# Fitting a nanobody to an archaeal 16S rRNA aminocarboxypropyltransferase

The surface this nanobody covers is a patch of helices and loops on an archaeal 16S rRNA aminocarboxypropyltransferase, where hydrophobic side chains lie among polar and charged ones.

Target sequence: MELHVRYEGDDDPTKCTARKLARFDLTELHRTDRAAPRGVILNPHADQALSPADAPRAEDRGLVALDCSWESAERAMFTLGGIHRALPFLVAGNPVNFGRPMELTTVEALAAALCIFGQDAYAEEILSKFTWGHTFLELNEEPLRRYAECEDSAEVVAVQGEYLDRE

Starting nanobody: QVQLQESGGGLVQPGGSLRLSCAASGSSGEILAMGWYRQDPGKGRELVALILSDGYKVYAGSVKGRFTISRDNAKNTVYLEMSSLKPEDTAVYYCNAKFAEDEFTAVYFWGQGTQVTVSS

Structure prediction before any mutation:
Amino acid sequence: MELHVRYEGDDDPTKCTARKLARFDLTELHRTDRAAPRGVILNPHADQALSPADAPRAEDRGLVALDCSWESAERAMFTLGGIHRALPFLVAGNPVNFGRPMELTTVEALAAALCIFGQDAYAEEILSKFTWGHTFLELNEEPLRRYAECEDSAEVVAVQGEYLDRE
Amino acid sequence: QVQLQESGGGLVQPGGSLRLSCAASGSSGEILAMGWYRQDPGKGRELVALILSDGYKVYAGSVKGRFTISRDNAKNTVYLEMSSLKPEDTAVYYCNAKFAEDEFTAVYFWGQGTQVTVSS
Repeated sequence: MELHVRYEGDDDPTKCTARKLARFDLTELHRTDRAAPRGVILNPHADQALSPADAPRAEDRGLVALDCSWESAERAMFTLGGIHRALPFLVAGNPVNFGRPMELTTVEALAAALCIFGQDAYAEEILSKFTWGHTFLELNEEPLRRYAECEDSAEVVAVQGEYLDRE
Repeated sequence: QVQLQESGGGLVQPGGSLRLSCAASGSSGEILAMGWYRQDPGKGRELVALILSDGYKVYAGSVKGRFTISRDNAKNTVYLEMSSLKPEDTAVYYCNAKFAEDEFTAVYFWGQGTQVTVSS
């Protein structure tokens, strides 16, 4: 499965998870919407949750994460081809947003999608480039495993409801 | 620098209970989480339970419903109440603390480990 990132490059390059993955030849970076493959696009603005049903398209056309502003991700719904999907409920493992719902770095977003597609070894590989990366999988082991057992987006949405009621 | 000291391990019969304690001393920035990992000989450490700085709790599926993590912030101490213990819970249990070293890196501290043995 090819991993891609549509990124704006507006942050400190040394902290950008997408740039670090590209240096290890784990992702391909794209600076324009036109350059990015028309695969599965991880976009928080999407109406439909990511599910195992999206795996064939991601395998055939690629998996694309957005590493850009909230506003740019919103525009990407109209300007970046492919099928757009929102990740289901997950908890961040990165130090900036540790424990916060849905505040994922680019590497966490890609790893989550890989887990949902049954590509756990690949998710571990990309996260291994970050000292905190394995913690993301530890925090989310149960929900990710259950999302990966779903057939479609509706089932993923049903499962995530069990995790939305935090104490 | 942070030091972690575990206590409360031991030998217990199946179905029994134990309470592990871990006291933290020192400081290394903003705390993200504390909790417990366990390790069988020749295997990697696996997460058992974490309690996050906001009180959110995460459990391994194999212990969910049987183990309870809690924290006493005044004493910088976390507890693991283990009940309905099974032979497969036999392991060395390590206290772990996760700190944000800065906005880009995390640093982890480990205790020395305490043995829990569940056998008849």

Residues are numbered sequentially along each chain, not by an antibody scheme. All structures and outcomes here are computed rather than measured, so real binding may differ.

At the start, binder L32, A33 and L52 gather around target F98, while binder L52 and V58 meet target L139. Framework residues Y37 and L47 of the binder hold target E138, and its K64 forms a salt bridge with target E142. Each variant is compared with the template, meaning the best design so far.

## CDR3 and the residues around target F98

Problem 1. Quick sanity check on K98H with E103L: gain, loss, or wash?

Solution. A predicted loss. In the template's CDR3, K98 rests against target T135 and E103 against target V96. The variant cannot be placed reliably on the target, so its new contacts are unknown. Leucine looks a natural partner for valine, but it arrives with a shorter, mostly uncharged replacement for lysine, and the two effects cannot be separated.

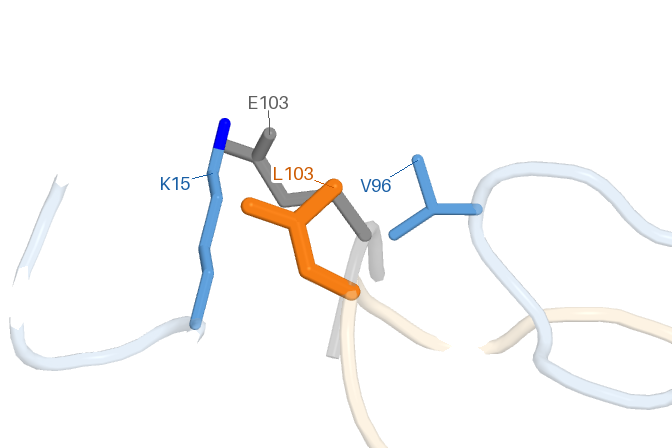
E103L is shown near target K15 and V96, with the old side chain gray, the new one orange and target residues blue. Each close-up shows one of several predicted models, with close polar atoms joined by dashes; the text follows the consensus of the predictions, so the two can differ.

Problem 2. Would you expect L52M with A106F to loosen the binder's hold?

Solution. Yes, the modelled hold loosens. Binder L52, in CDR2, touches target F98, G99 and L139, while A106, in CDR3, grazes target P95, T131 and W132. No dependable complex emerges. Phenylalanine may crowd the alanine's site, or flexible methionine may fit less well than leucine.

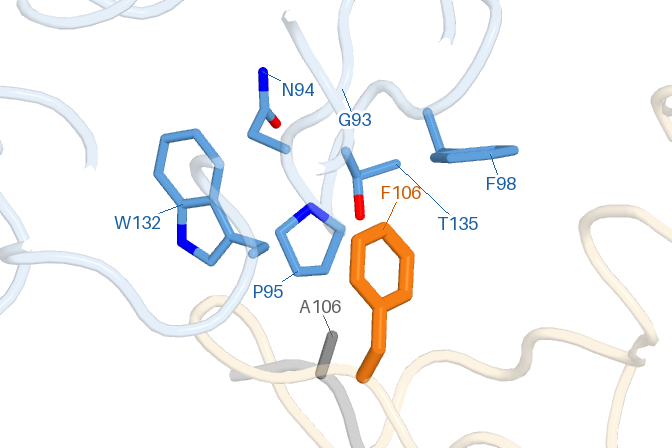
A106F is shown with target P95, F98, W132 and T135.

Problem 3. Does A33F with L52S make the binder stick better?

Solution. No, predicted binding is worse. Binder A33, in CDR1, and L52 both lie against target F98. One mutation adds a large ring and the other removes hydrophobic surface. Either could disturb that packing, though the variant's position is too uncertain to tell.

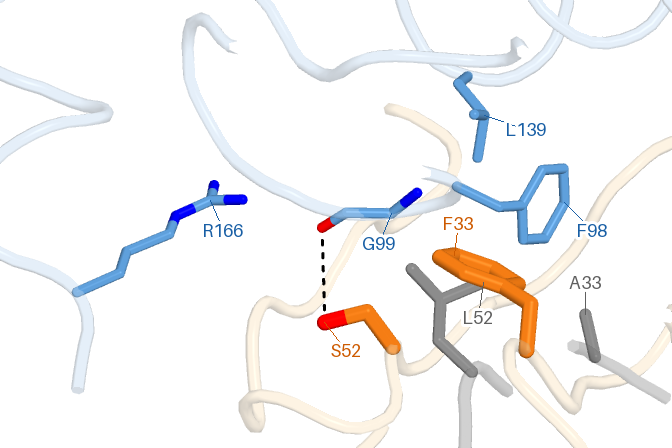
A33F and L52S are shown with target F98, G99, L139 and R166.

## The CDR1 and CDR2 face

Problem 4. Would leaving L50W out of a design panel mean missing a better binder?

Solution. No, computed binding declines. Binder L50, in CDR2, only brushes target L139, and with tryptophan there the binder finds no convincing placement. A light contact need not mean spare room, and the large indole may not fit.

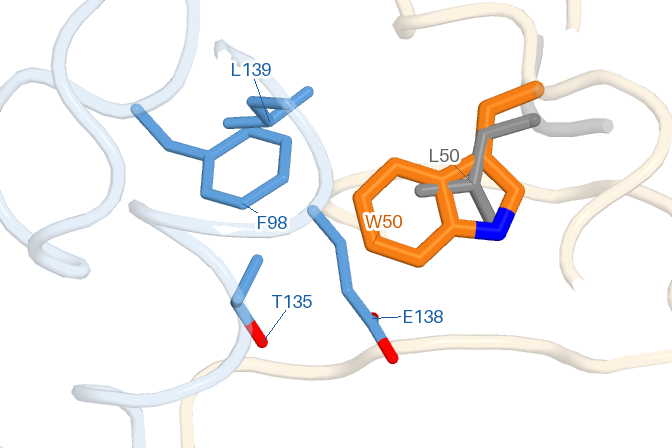
L50W is shown with target F98, T135, E138 and L139.

Problem 5. True or false: the L32T variant and the template bind about equally?

Solution. False; the variant is predicted to bind worse. Binder L32, in CDR1, leans on target F98. Threonine's contacts cannot be assigned, but it is shorter and more polar, so it plausibly covers that aromatic ring less well.

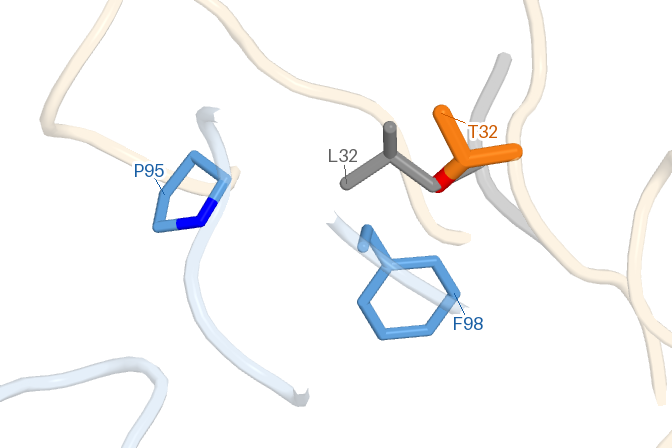
L32T is shown beside target P95 and F98.

Problem 6. Should you expect D54Y to boost binding?

Solution. No, expect a decline. Binder D54, in CDR2, forms a salt bridge with target R166, which neutral tyrosine cannot reproduce. Without a trustworthy structure for the variant, lost charge and added bulk both remain possible causes.

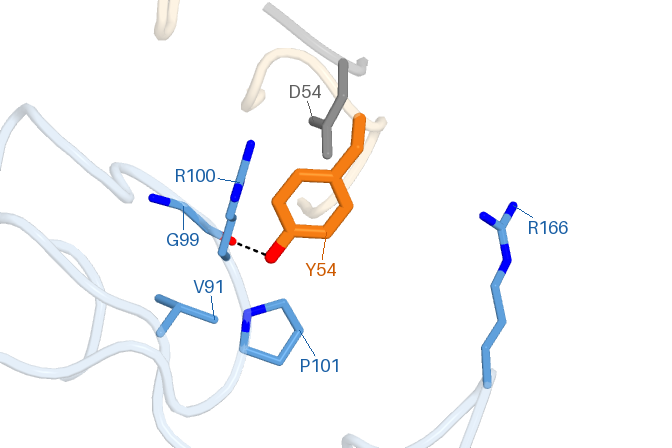
D54Y is shown with target G99, R100, P101 and R166.

Problem 7. Is L32M with L52Q a gain, a loss, or a wash?

Solution. A computed loss. Both binder leucines contact target F98, and where their replacements settle is unclear. Methionine is more flexible and glutamine brings a polar amide, so the pair may weaken this hydrophobic cluster.

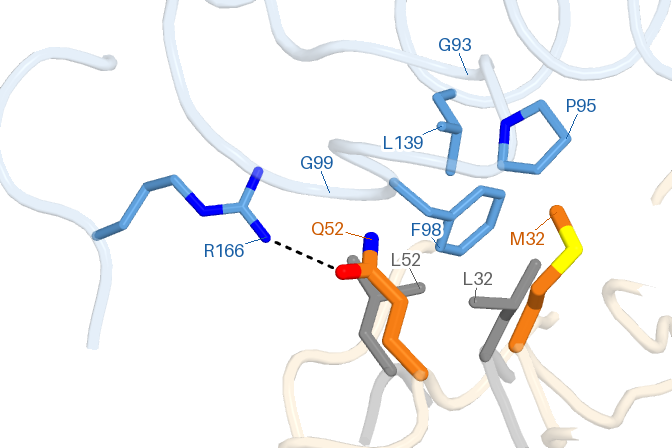
L32M and L52Q are shown with target P95, F98, G99 and L139.

Problem 8. Would you expect L50F with Y56N to weaken the binder's grip?

Solution. Yes, the predicted grip weakens. In the template's CDR2, L50 just reaches target L139 and Y56 lies against target R166. The variant's contacts are unresolved. Another ring at position 50 echoes L50W, although the smaller asparagine may also contribute.

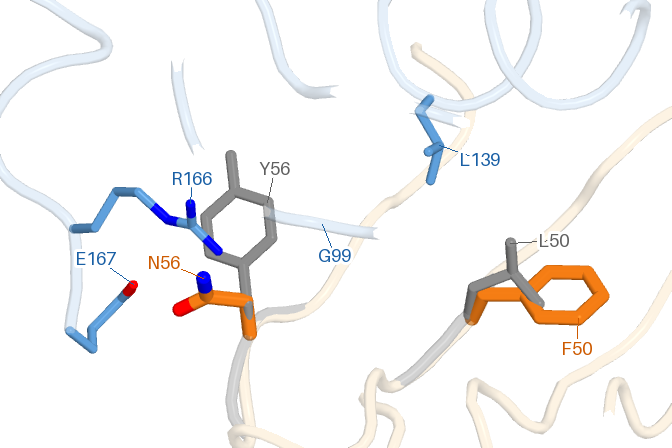
L50F and Y56N, laid onto the earlier design's pose, are shown with target G99, L139, R166 and E167.

Problem 9. In your view, does V58F make the binder stick better?

Solution. Yes, it improves predicted binding, and this variant becomes the template. Binder V58, in CDR2, sits against target L139, and phenylalanine keeps that partner. The larger side chain probably covers the hydrophobic leucine more fully.

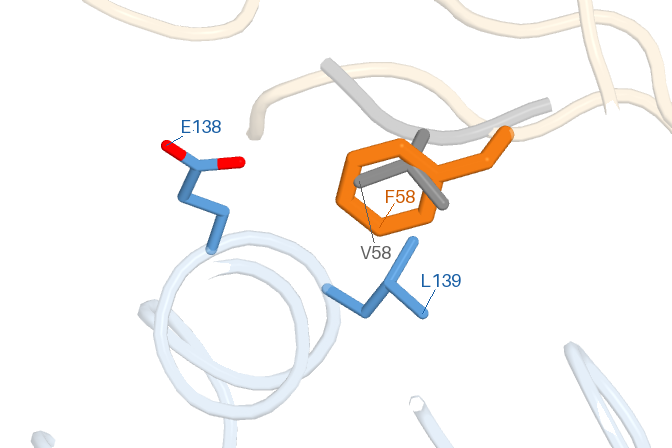
V58F is shown beside target E138 and L139.

## The CDR3 and CDR2 loops

Problem 10. Would dropping F104L with Y108F from the panel mean missing a better binder?

Solution. Yes, the pair is predicted to bind better, and both CDR3 mutations carry forward. Binder L104 keeps the phenylalanine's contact with target K15 and adds a backbone hydrogen bond to target W132. Binder F108, lacking the hydroxyl, gives up a hydrogen bond to target T135 and only skims target T131, W132 and T135. The loop may settle more favorably, but neither mutation can claim the credit alone.

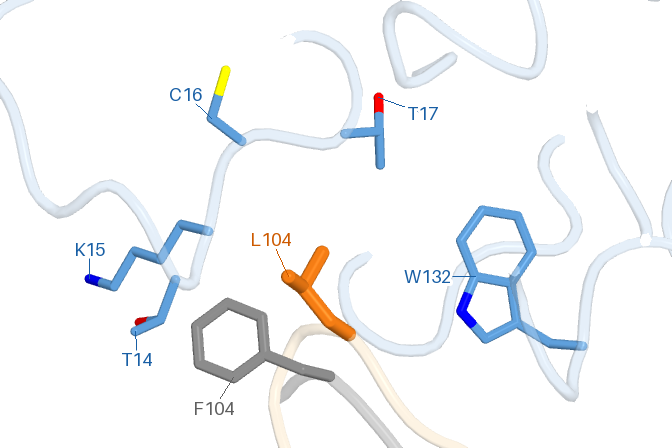
F104L is shown with target T14, K15, C16, T17 and W132.

Problem 11. True or false: the variant with L50Y and L52N binds about as well as the template?

Solution. False; its modelled binding is far worse. Binder L50 lightly touches target F98 and L139, and binder L52 presses on target F98 and G99. The variant has no reliable bound arrangement. An aromatic at 50 again suggests crowding, perhaps compounded by a polar amide facing target F98.

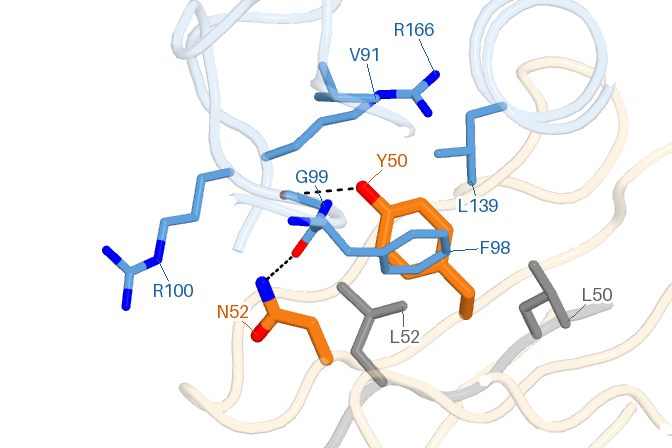
L50Y and L52N are shown with target V91, F98, G99 and L139.

Problem 12. Should you expect a boost from E103A?

Solution. Yes, a boost is predicted, and E103A joins the template. Before the change, binder E103 contacts target V96 and forms a salt bridge with target K15. Alanine merely grazes target P95 and V96, and binder K98 loses a contact with target F98. These lost contacts do not explain the improvement.

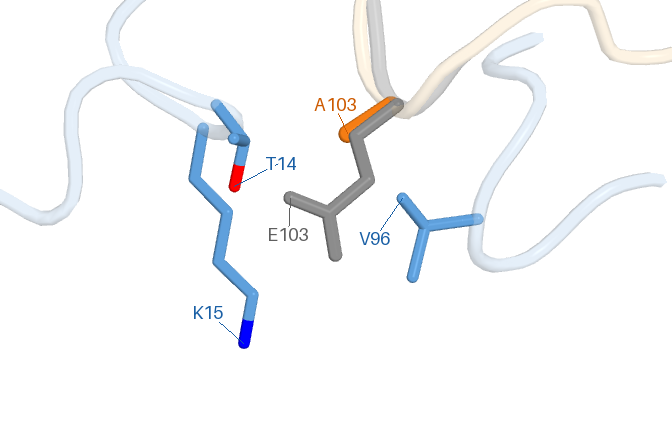
E103A is shown with target T14, K15 and V96.

Problem 13. Quick check on L104K with T105V: gain, loss, or wash?

Solution. A large predicted loss. Binder L104 nestles against target T14 and K15 and bonds through its backbone to target W132. Its CDR3 neighbor T105 brushes target P95, T131 and W132. The variant cannot be positioned with confidence. Repulsion between the new lysine and target K15 is plausible, as is a cost from removing threonine's hydroxyl.

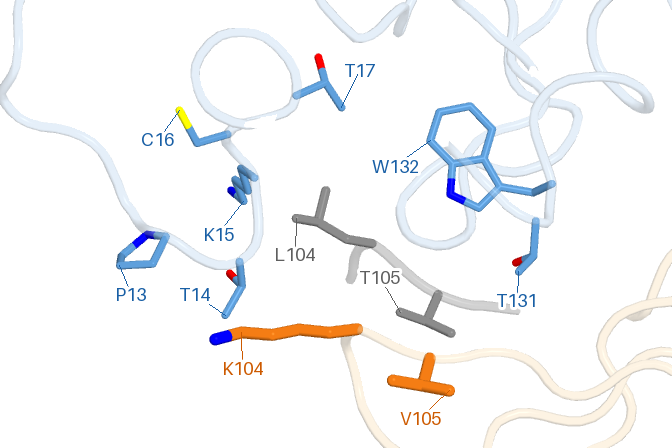
L104K and T105V, laid onto the earlier design's pose, are shown with target T14, K15, C16, T131 and W132.

Problem 14. Would you expect Y56K with T105N to loosen the hold?

Solution. No, the computed hold tightens, and both mutations enter the template. Binder position 56 trades packing against target R166 for faint contact with target G99 and E167, while binder N105 keeps threonine's light contacts. Lysine may benefit from the negative charge of target E167, yet binder K64 now lies near the like-charged target R166. The contacts offer no clear explanation.

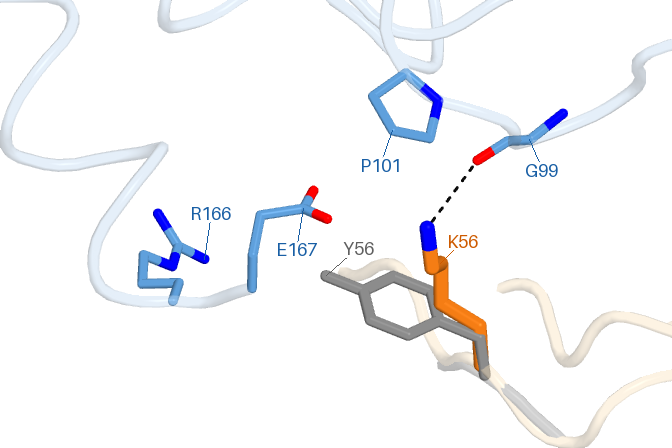
Y56K is shown with target G99, P101, R166 and E167.

Problem 15. Does L52A with K56F make the binder stick better?

Solution. No, predicted binding stays roughly where it is, so the template is unchanged. Binder A52 keeps contact with target F98 but loses target G99. Binder F56 covers target V91 and G99, and binder L50 now rests on target F98. The new packing may offset what the smaller alanine gives up.

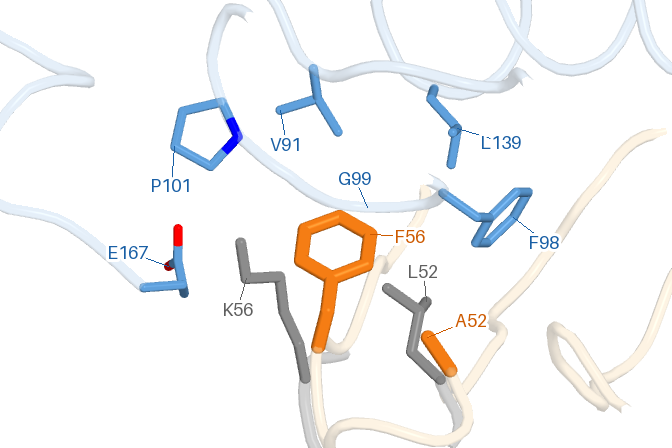
L52A and K56F are shown with target V91, F98, G99 and E167.

## The whole interface

The best design carries V58F, F104L, Y108F, E103A, Y56K and T105N. It is predicted to bind far better than the start, with a confidently modelled interface.

Final nanobody: QVQLQESGGGLVQPGGSLRLSCAASGSSGEILAMGWYRQDPGKGRELVALILSDGKKFYAGSVKGRFTISRDNAKNTVYLEMSSLKPEDTAVYYCNAKFAEDALNAVFFWGQGTQVTVSS

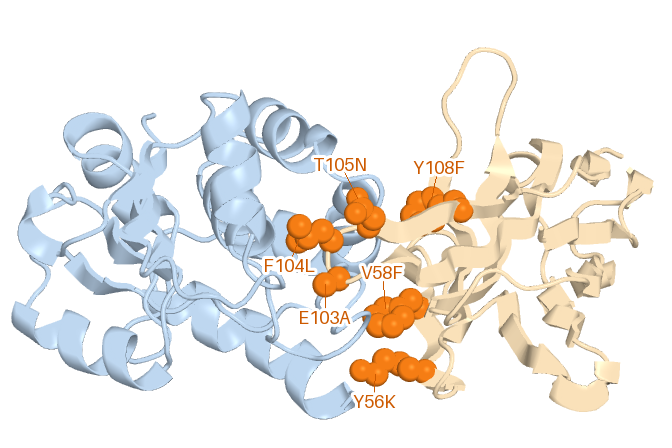
The final complex is shown with the target pale blue, the binder pale orange and the side chains that differ from the start as orange spheres.

The predictions favor hydrophobic cover for target F98, supplied by binder L32, A33 and L52, and a phenylalanine at binder position 58 against target V91 and L139. Binder Y37 and L47 hold target E138, while binder K98 spans target F98 and T135.

In CDR3, they favor a small alanine at 103 and the nonpolar pair L104 and F108. Binder L104 meets target C16, binder F108 lies on target T131 and W132, and the backbones of binder L104 and A106 hydrogen-bond to target W132 and T131, respectively. Lysine at 56 and asparagine at 105 are supported only as a pair.

On the binder, the predictions discourage aromatics at 50, threonine at 32 and tyrosine at 54. Paired mutations also caution, less directly, against rings at 33 or 106, lysine at 104 and polar residues at 52, where alanine is tolerated alongside F56.